# Side-chain replacements in an antibody Fv directed at RBM26

The site on human RNA-binding protein 26 (RBM26) poses a mixed chemical problem. Flexible, positively charged side chains lie beside polar loop residues and hydrophobic groups, so a binder must cover nonpolar surface while compensating the polar atoms it removes from water. All structures and binding effects described here are computed, and none has been measured.

Target sequence: TKLELRKVPPELNNISKLNEHFSRFGTLVNLQVAYNGDPEGALIQFATYEEAKKAISSTEAVLNNRFIKVYWHRE

Starting Fv: VH: QVQLQESGAGLVKPSETLSLTCGVAGGSFSNYYWSWIRQPPGKGLEWIGEIYHSGSTYYNPSLKSRVTISVDTSKSQFSLKLSSVTAADTAVYYCARSPFYSYTDTEWFDYWGQGTLVTVSS VL: DIQMTQSPSILSASVGDRVTITCRASQSIDSWLAWYQQKPGKAPTLVIYDASSLESGVPSRFSGTESGTEFTLTISSLQPDDFATYYCQQYSRYPLTFGQGTKLEIK

In silico complex, binder last:
């Protein structure tokens, strides 16, 4: 249920901006900016797998920046 | 088979607006970024900016104040306007396509138009 | 902005030669680099994507490698059709940027 973001510009890597984009796909239960010490990284956790799947399958660029990349988080 | 074709005036006077249209034939218009790229004679390539089918744009900061890119999905066309041109804007202008996927890095330019020379001269 | 610096600017070579063209990024771009071939009066065409992957229909004599921020296009045995100008391009971050080009001409 967790997605990992990479290459988020630091000026956009904040809870307000990420919540604004990702809440349209479902309920967020966890949201971490600067994930794992990477100022351009973030972790997004949805309540369900189907919500996370909808988000990663979206054809919409994250925060209007197509170089922000979305991956399944590996535990 | 996707084909891209630039059209527009080949001569523009200084201080006026350069205006080009790219027609897209074949393939899907959706889920691709559509770019304008220019090449001054004998020189290299400069990316101008891009547009998604939704109308979202991103412009090269070096040109941002003078660039407008727009799309007409019903005609499978997108366009470039570059305002306040000078001789430095003389170039071959290309339109080009790149795919987009949020989970992979596949954003090279896979199809290009043939290019059209625009000369800025009084 | 990420600057892409190509070398050499002009490369003279003969049919059958092995040639290499280098492109250096001003900061890390991982493997997000493409190589294009451009013949006079024509638009560029894709040769290599993801630094080392060969585009469909491109002869196997073309190859790409990377080491850190340096990227290399190699033609193992030059053919007459390969004389052209080559550009690298990064697609890691906005704005998209190209190298200044390397003209490969007949010796």
């Amino acid at each position: 249920t967790k997605l990992e973001l990479r290459k988020v510009p630091p000026e956009l890597n904040n809870i307000s901006k990420l919540n604004e984009h990702f809440s349209r796909f479902g309920t967020l239960v966890n949201l971490q900016v600067a994930y794992n010490g990477d100022p351009e990284g973030a972790l997004i956790q949805f309540a369900t797998y189907e919500e996370a799947k909808k988000a990663i399958s979206s054809t919409e660029a994250v925060l209007n920046n197509r170089f922000i990349k979305v991956y399944w988080h590996r535990e | 088979q996707v084909q891209l074709q630039e059209s527009g005036a080949g001569l523009v006077k200084p201080s006026e607006t350069l205006s080009l249209t790219c027609g897209v034939a074949g393939g899907s218009f959706s889920n691709y970024y559509w770019s304008w790229i220019r090449q001054p004679p004998g020189k290299g390539l400069e990316w101008i900016g891009e547009i998604y089918h939704s109308g979202s744009t991103y412009y090269n900061p070096s040109l941002k104040s003078r660039v407008t890119i727009s799309v007409d999905t019903s005609k499978s066309q997108f366009s470039l306007k570059l305002s306040s041109v000078t001789a430095a804007d003389t170039a071959v202008y290309y339109c080009a396509r790149s795919p987009f996927y949020s989970y992979t890095d596949t954003e090279w330019f896979d199809y290009w138009g043939q290019g059209t020379l625009v000369t800025v001269s009084s | 902005d990420i600057q892409m610096t190509q070398s050499p600017s002009i490369l003279s070579a003969s049919v059958g030669d092995r040639v290499t063209i280098t492109c250096r990024a001003s900061q890390s771009i991982d493997s997000w680099l493409a190589w294009y071939q451009q013949k006079p009066g024509k638009a560029p065409t894709l040769v290599i994507y993801d630094a080392s992957s060969l585009e469909s229909g491109v002869p196997s004599r073309f190859s790409g490698t990377e080491s850190g921020t340096e990227f290399t296009l190699t033609i193992s045995s030059l053919q007459p059709d390969d004389f052209a100008t080559y550009y690298c391009q990064q697609y890691s971050r906005y704005p998209l940027t190209f190298g200044q080009g390397t003209k490969l001409e007949i010796k």

Numbering is sequential along each chain and follows no antibody scheme. Each candidate carries one replacement and is compared with the parent sequence, meaning the best design up to that point.

(1) Heavy-chain Tyr103→Phe removes the hydroxyl from a CDR-H3 residue that only grazes target Ile56, Val70 and Tyr71. Relative to the parent sequence, predicted binding probably deteriorates, and tyrosine stays. The candidate cannot be placed reliably on the target, so a role for the hydroxyl is only a tentative inference.

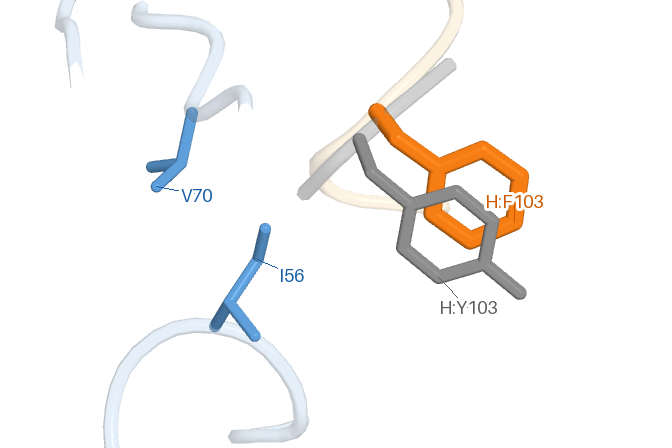
Heavy-chain Tyr103→Phe, with the old side chain in gray, the new one in orange, and target Ile56 and Val70 in blue. Throughout, dashed lines are the polar contacts of just the one model drawn; only those that persist from model to model count as bonds in the text.

(2) Light-chain Ser92→Glu puts an acid in CDR-L3, where the serine backbone hydrogen-bonds to target Lys7. Modelled binding stays about where it was, and the replacement is not kept. Glutamate retains the backbone bond and adds a salt bridge to that lysine. Elsewhere, the heavy chain gains contacts with target Ile56 and Thr59 but loses hydrogen bonds from its Ser98 and Ser102. The cost of ordering a long, flexible side chain may offset the charge pairing.

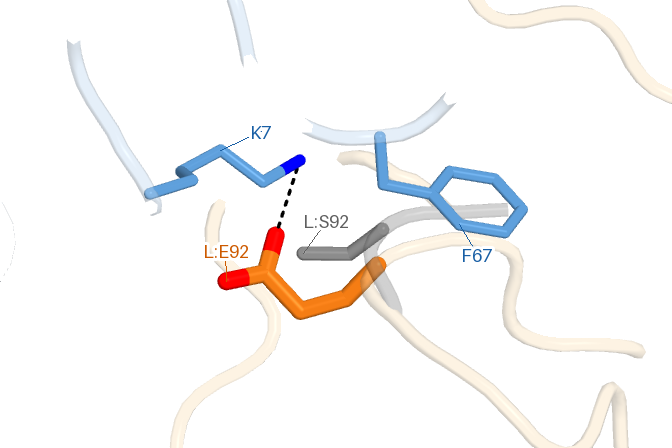
Light-chain Ser92→Glu with target Lys7 and Phe67.

(3) Light-chain Ser92→Asp places a shorter acid at the same backbone contact with target Lys7. This candidate is predicted to bind more strongly than the parent sequence and takes its place. Aspartate makes the same backbone bond and salt bridge as glutamate, with similar changes elsewhere. The contacts therefore do not clearly separate the two acids, although the shorter one plausibly gives up less freedom in pairing with the lysine.

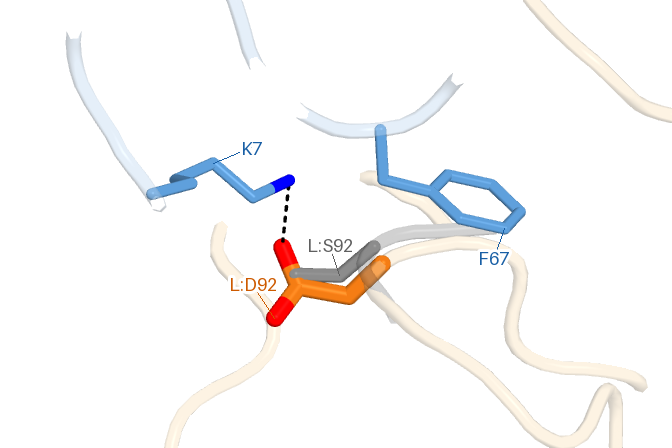
Light-chain Ser92→Asp with target Lys7 and Phe67.

(4) Heavy-chain Tyr101→Leu exchanges a CDR-H3 ring that brushes target Thr59 for a branched aliphatic group. Computed binding persists essentially unchanged, and tyrosine is retained. Leucine makes no lasting target contact, which suggests that neither side chain contributes much here.

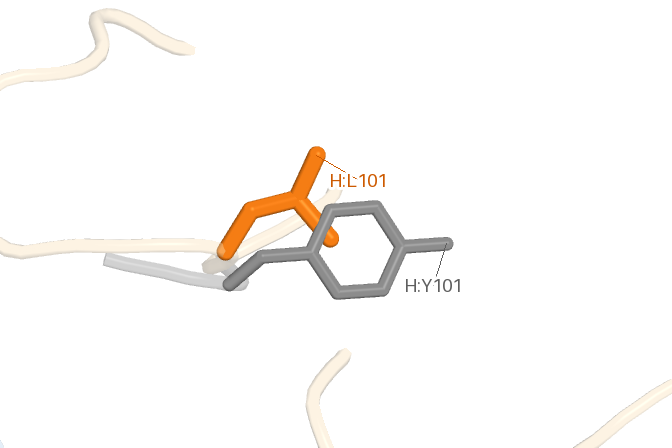
Heavy-chain Tyr101→Leu, with no target residue near enough to be drawn.

(5) Light-chain Asp92→Lys reverses the charge of the residue that holds target Lys7 by a salt bridge and a backbone hydrogen bond. Predicted binding gets far worse, so aspartate stays. No dependable pose emerges, but the likely cause is that attraction to the target lysine becomes repulsion. This fits the better showing of neutral serine and of both acids.

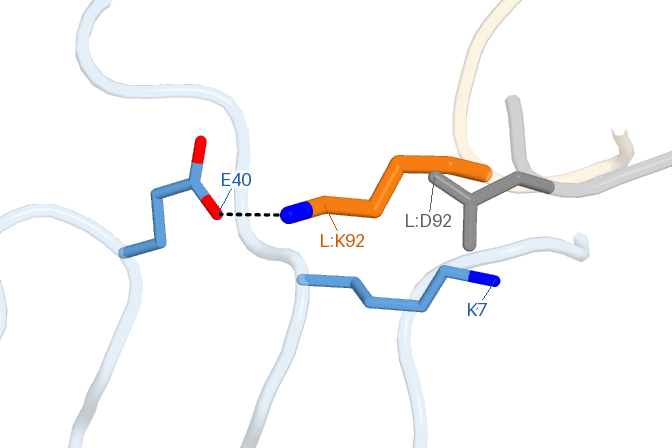
Light-chain Asp92→Lys with target Lys7 and Glu40.

(6) Heavy-chain Tyr58→Ser shrinks a CDR-H2 residue in marginal contact with target Asn64. The candidate is expected to bind about as strongly as the parent sequence and is set aside. Serine likewise only skims that asparagine, so the ring appears dispensable. Farther away, target Lys7 gains a salt bridge with light-chain Asp30 and loses its bond to the light-chain Asp92 backbone.

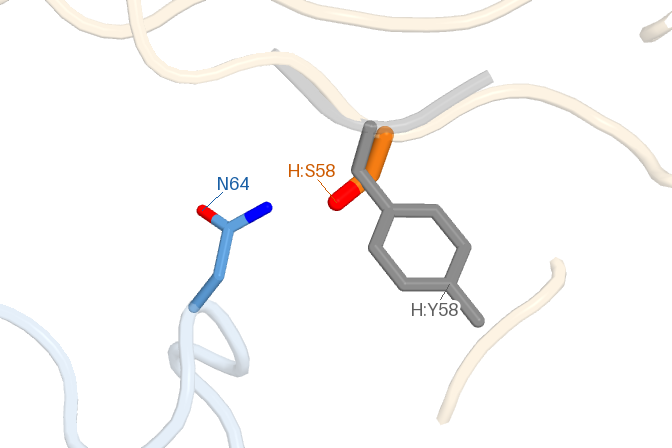
Heavy-chain Tyr58→Ser with target Asn64.

(7) Heavy-chain Tyr58→His puts a smaller, polar ring where tyrosine grazes target Asn64. Modelled binding is about the same, and the parent sequence stands. Histidine rests against that asparagine and hydrogen-bonds to its backbone, while the backbone of neighbouring heavy-chain Thr57 loses its own bond to the same residue. This trade, along with gains and losses elsewhere, may leave no net benefit.

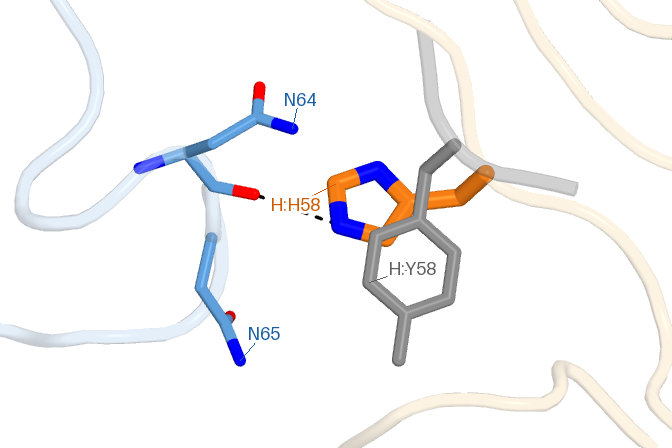
Heavy-chain Tyr58→His with target Asn64 and Asn65.

(8) Heavy-chain Tyr58→Asn brings a compact amide to the same glancing contact with target Asn64. Predicted binding gets better, and the replacement is carried forward alongside light-chain Asp92. Like histidine, asparagine hydrogen-bonds to the target Asn64 backbone, but the heavy-chain Thr57 bond now survives. Heavy-chain Asn31 also gains a bond to target Thr59, as it does in the histidine candidate. The amide probably succeeds by making a bond that serine misses without disturbing its neighbour.

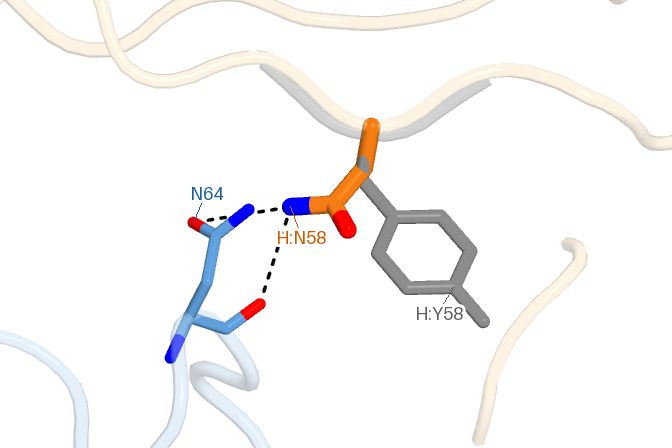
Heavy-chain Tyr58→Asn with target Asn64.

(9) Light-chain Arg93→Trp substitutes a bulky aromatic group for a CDR-L3 cation that, in this parent sequence, lightly touches target Glu40 and Phe67. The candidate is computed to bind far less strongly and is dropped. Its placement is too uncertain to assign contacts. Lost attraction to the target glutamate and a poor fit of the rigid indole are both possible causes.

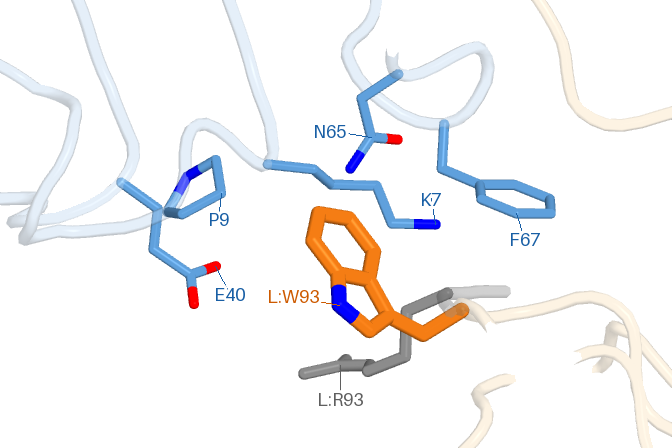
Light-chain Arg93→Trp with target Lys7, Pro9, Glu40, Asn65 and Phe67.

(10) Heavy-chain Phe100→Ser removes a CDR-H3 ring that lies against target Thr59, Ala61 and Arg66. Predicted binding deteriorates sharply, and phenylalanine stays. Serine holds no stable contact, and the Fv shifts on the target. Heavy-chain Asn31 and Tyr52 release target Thr59, while heavy-chain Ser98 and Thr106 gain contacts with target Arg66. The ring seems both to supply packing and to position the neighbouring loops.

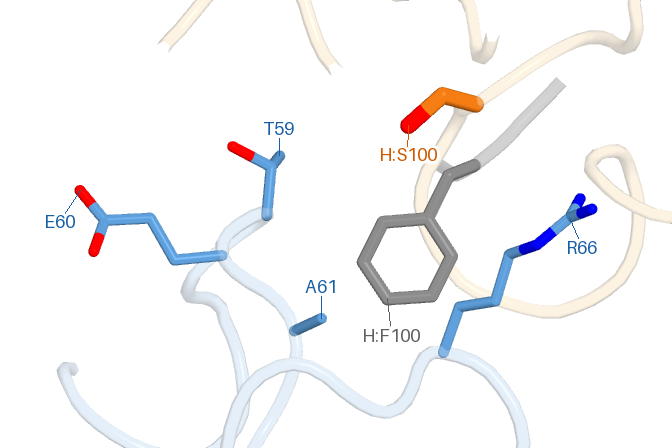
Heavy-chain Phe100→Ser with target Thr59, Glu60, Ala61 and Arg66.

(11) Heavy-chain Glu107→Gly deletes a CDR-H3 side chain that pairs with target Lys69 in the starting design but only skims target Arg66 in the parent sequence. Modelled binding gets far better, and this candidate becomes the parent sequence. Glycine itself scarcely meets target Arg66 and Phe67. Nearby, heavy-chain Ser98 regains a hydrogen bond to target Arg66, heavy-chain Phe100 reaches target Glu60, and the heavy-chain Tyr103 backbone bonds to target Lys69. The light-chain Asp92 backbone loses its bond to target Lys7. Less bulk, removal of a poorly paired charge or greater backbone freedom may let CDR-H3 settle more closely.

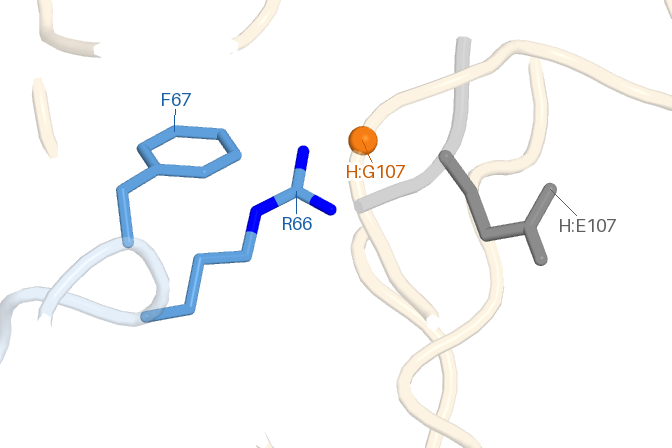
Heavy-chain Glu107→Gly with target Arg66 and Phe67.

(12) Heavy-chain Tyr33→Trp enlarges a CDR-H1 ring that rests on target Arg66. The candidate is predicted to bind about as strongly as the parent sequence and is not adopted. Tryptophan covers the same arginine, with one hydrogen bond gained and some packing lost elsewhere. Either aromatic face appears adequate beside this cation.

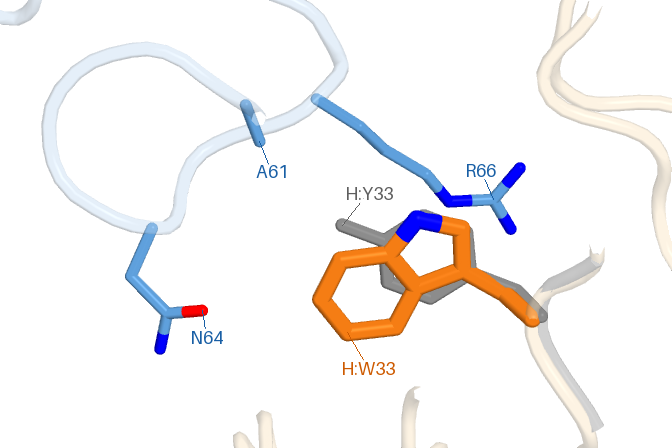
Heavy-chain Tyr33→Trp with target Ala61, Asn64 and Arg66.

(13) Heavy-chain Asn31→His alters a CDR-H1 residue that sits against target Thr59 and hydrogen-bonds to it. Computed binding remains much the same, and asparagine is retained. Histidine reproduces both interactions, which probably explains the tolerance.

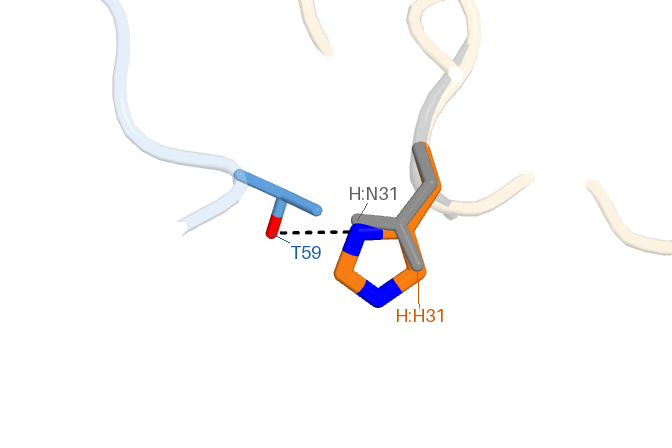
Heavy-chain Asn31→His with target Thr59.

(14) Heavy-chain Tyr103→Val shortens a CDR-H3 residue that now lies against target Ile56, Glu60, Ala61, Val62, Lys69 and Val70. The tyrosine also hydrogen-bonds to the target Glu60 backbone and, through its own backbone, to target Lys69. Predicted binding gets worse, so tyrosine stays. Valine keeps only the backbone bond and packing at that lysine, and heavy-chain Asn31 and Phe100 lose packing too. Valine evidently lacks the reach of the ring, and the probable loss with phenylalanine in an earlier background suggests that the hydroxyl also matters.

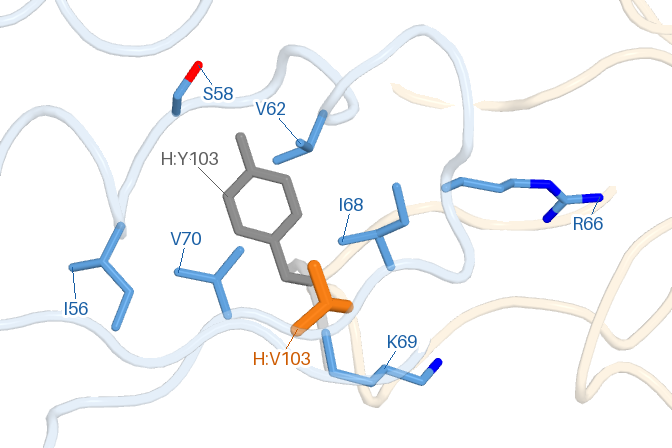
Heavy-chain Tyr103→Val with target Ile56, Ser58, Val62, Arg66, Ile68, Lys69 and Val70.

The best design overall is candidate 11, which combines light-chain Ser92→Asp with heavy-chain Tyr58→Asn and Glu107→Gly. It is predicted to bind far better than the starting Fv, and its interface is modelled with confidence.

Final Fv: VH: QVQLQESGAGLVKPSETLSLTCGVAGGSFSNYYWSWIRQPPGKGLEWIGEIYHSGSTNYNPSLKSRVTISVDTSKSQFSLKLSSVTAADTAVYYCARSPFYSYTDTGWFDYWGQGTLVTVSS VL: DIQMTQSPSILSASVGDRVTITCRASQSIDSWLAWYQQKPGKAPTLVIYDASSLESGVPSRFSGTESGTEFTLTISSLQPDDFATYYCQQYDRYPLTFGQGTKLEIK

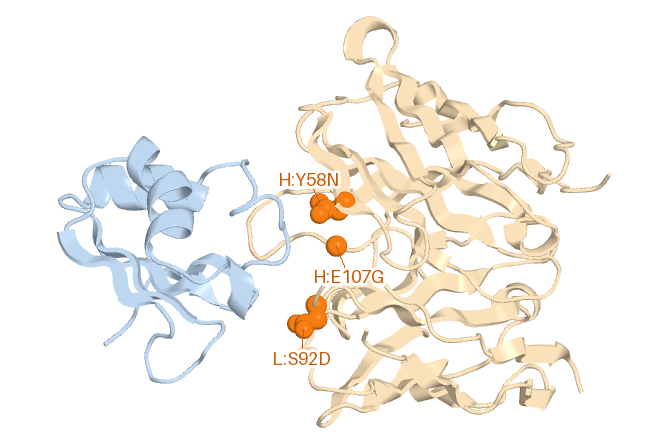
The final complex, with the target in pale blue, the Fv in pale orange and the side chains that differ from the start as orange spheres.

The predictions favor an interface built around two heavy-chain aromatics: Phe100 against target Thr59 to Ala61 and Arg66, and Tyr103 across target Ile56, Glu60 to Val62, Lys69 and Val70. They favor glycine over glutamate at heavy-chain position 107 and a compact amide at heavy-chain position 58, facing the target Asn64 backbone. Target Lys7 is best met by a short acid at light-chain position 92, while the adjacent light-chain Arg93 pairs with target Glu40 in the final model. Heavy-chain Glu50 forms a salt bridge with target Arg66, and light-chain Tyr91, Tyr94 and Leu96 gather around target Phe67, although no candidate tests these positions.

There is latitude in the heavy chain for histidine at position 31, tryptophan at 33 and leucine at 101, none with a predicted gain. The predictions argue against shrinking heavy-chain Phe100 or Tyr103, placing a positive charge at light-chain position 92, replacing light-chain Arg93 with tryptophan and, less certainly, removing the heavy-chain Tyr103 hydroxyl.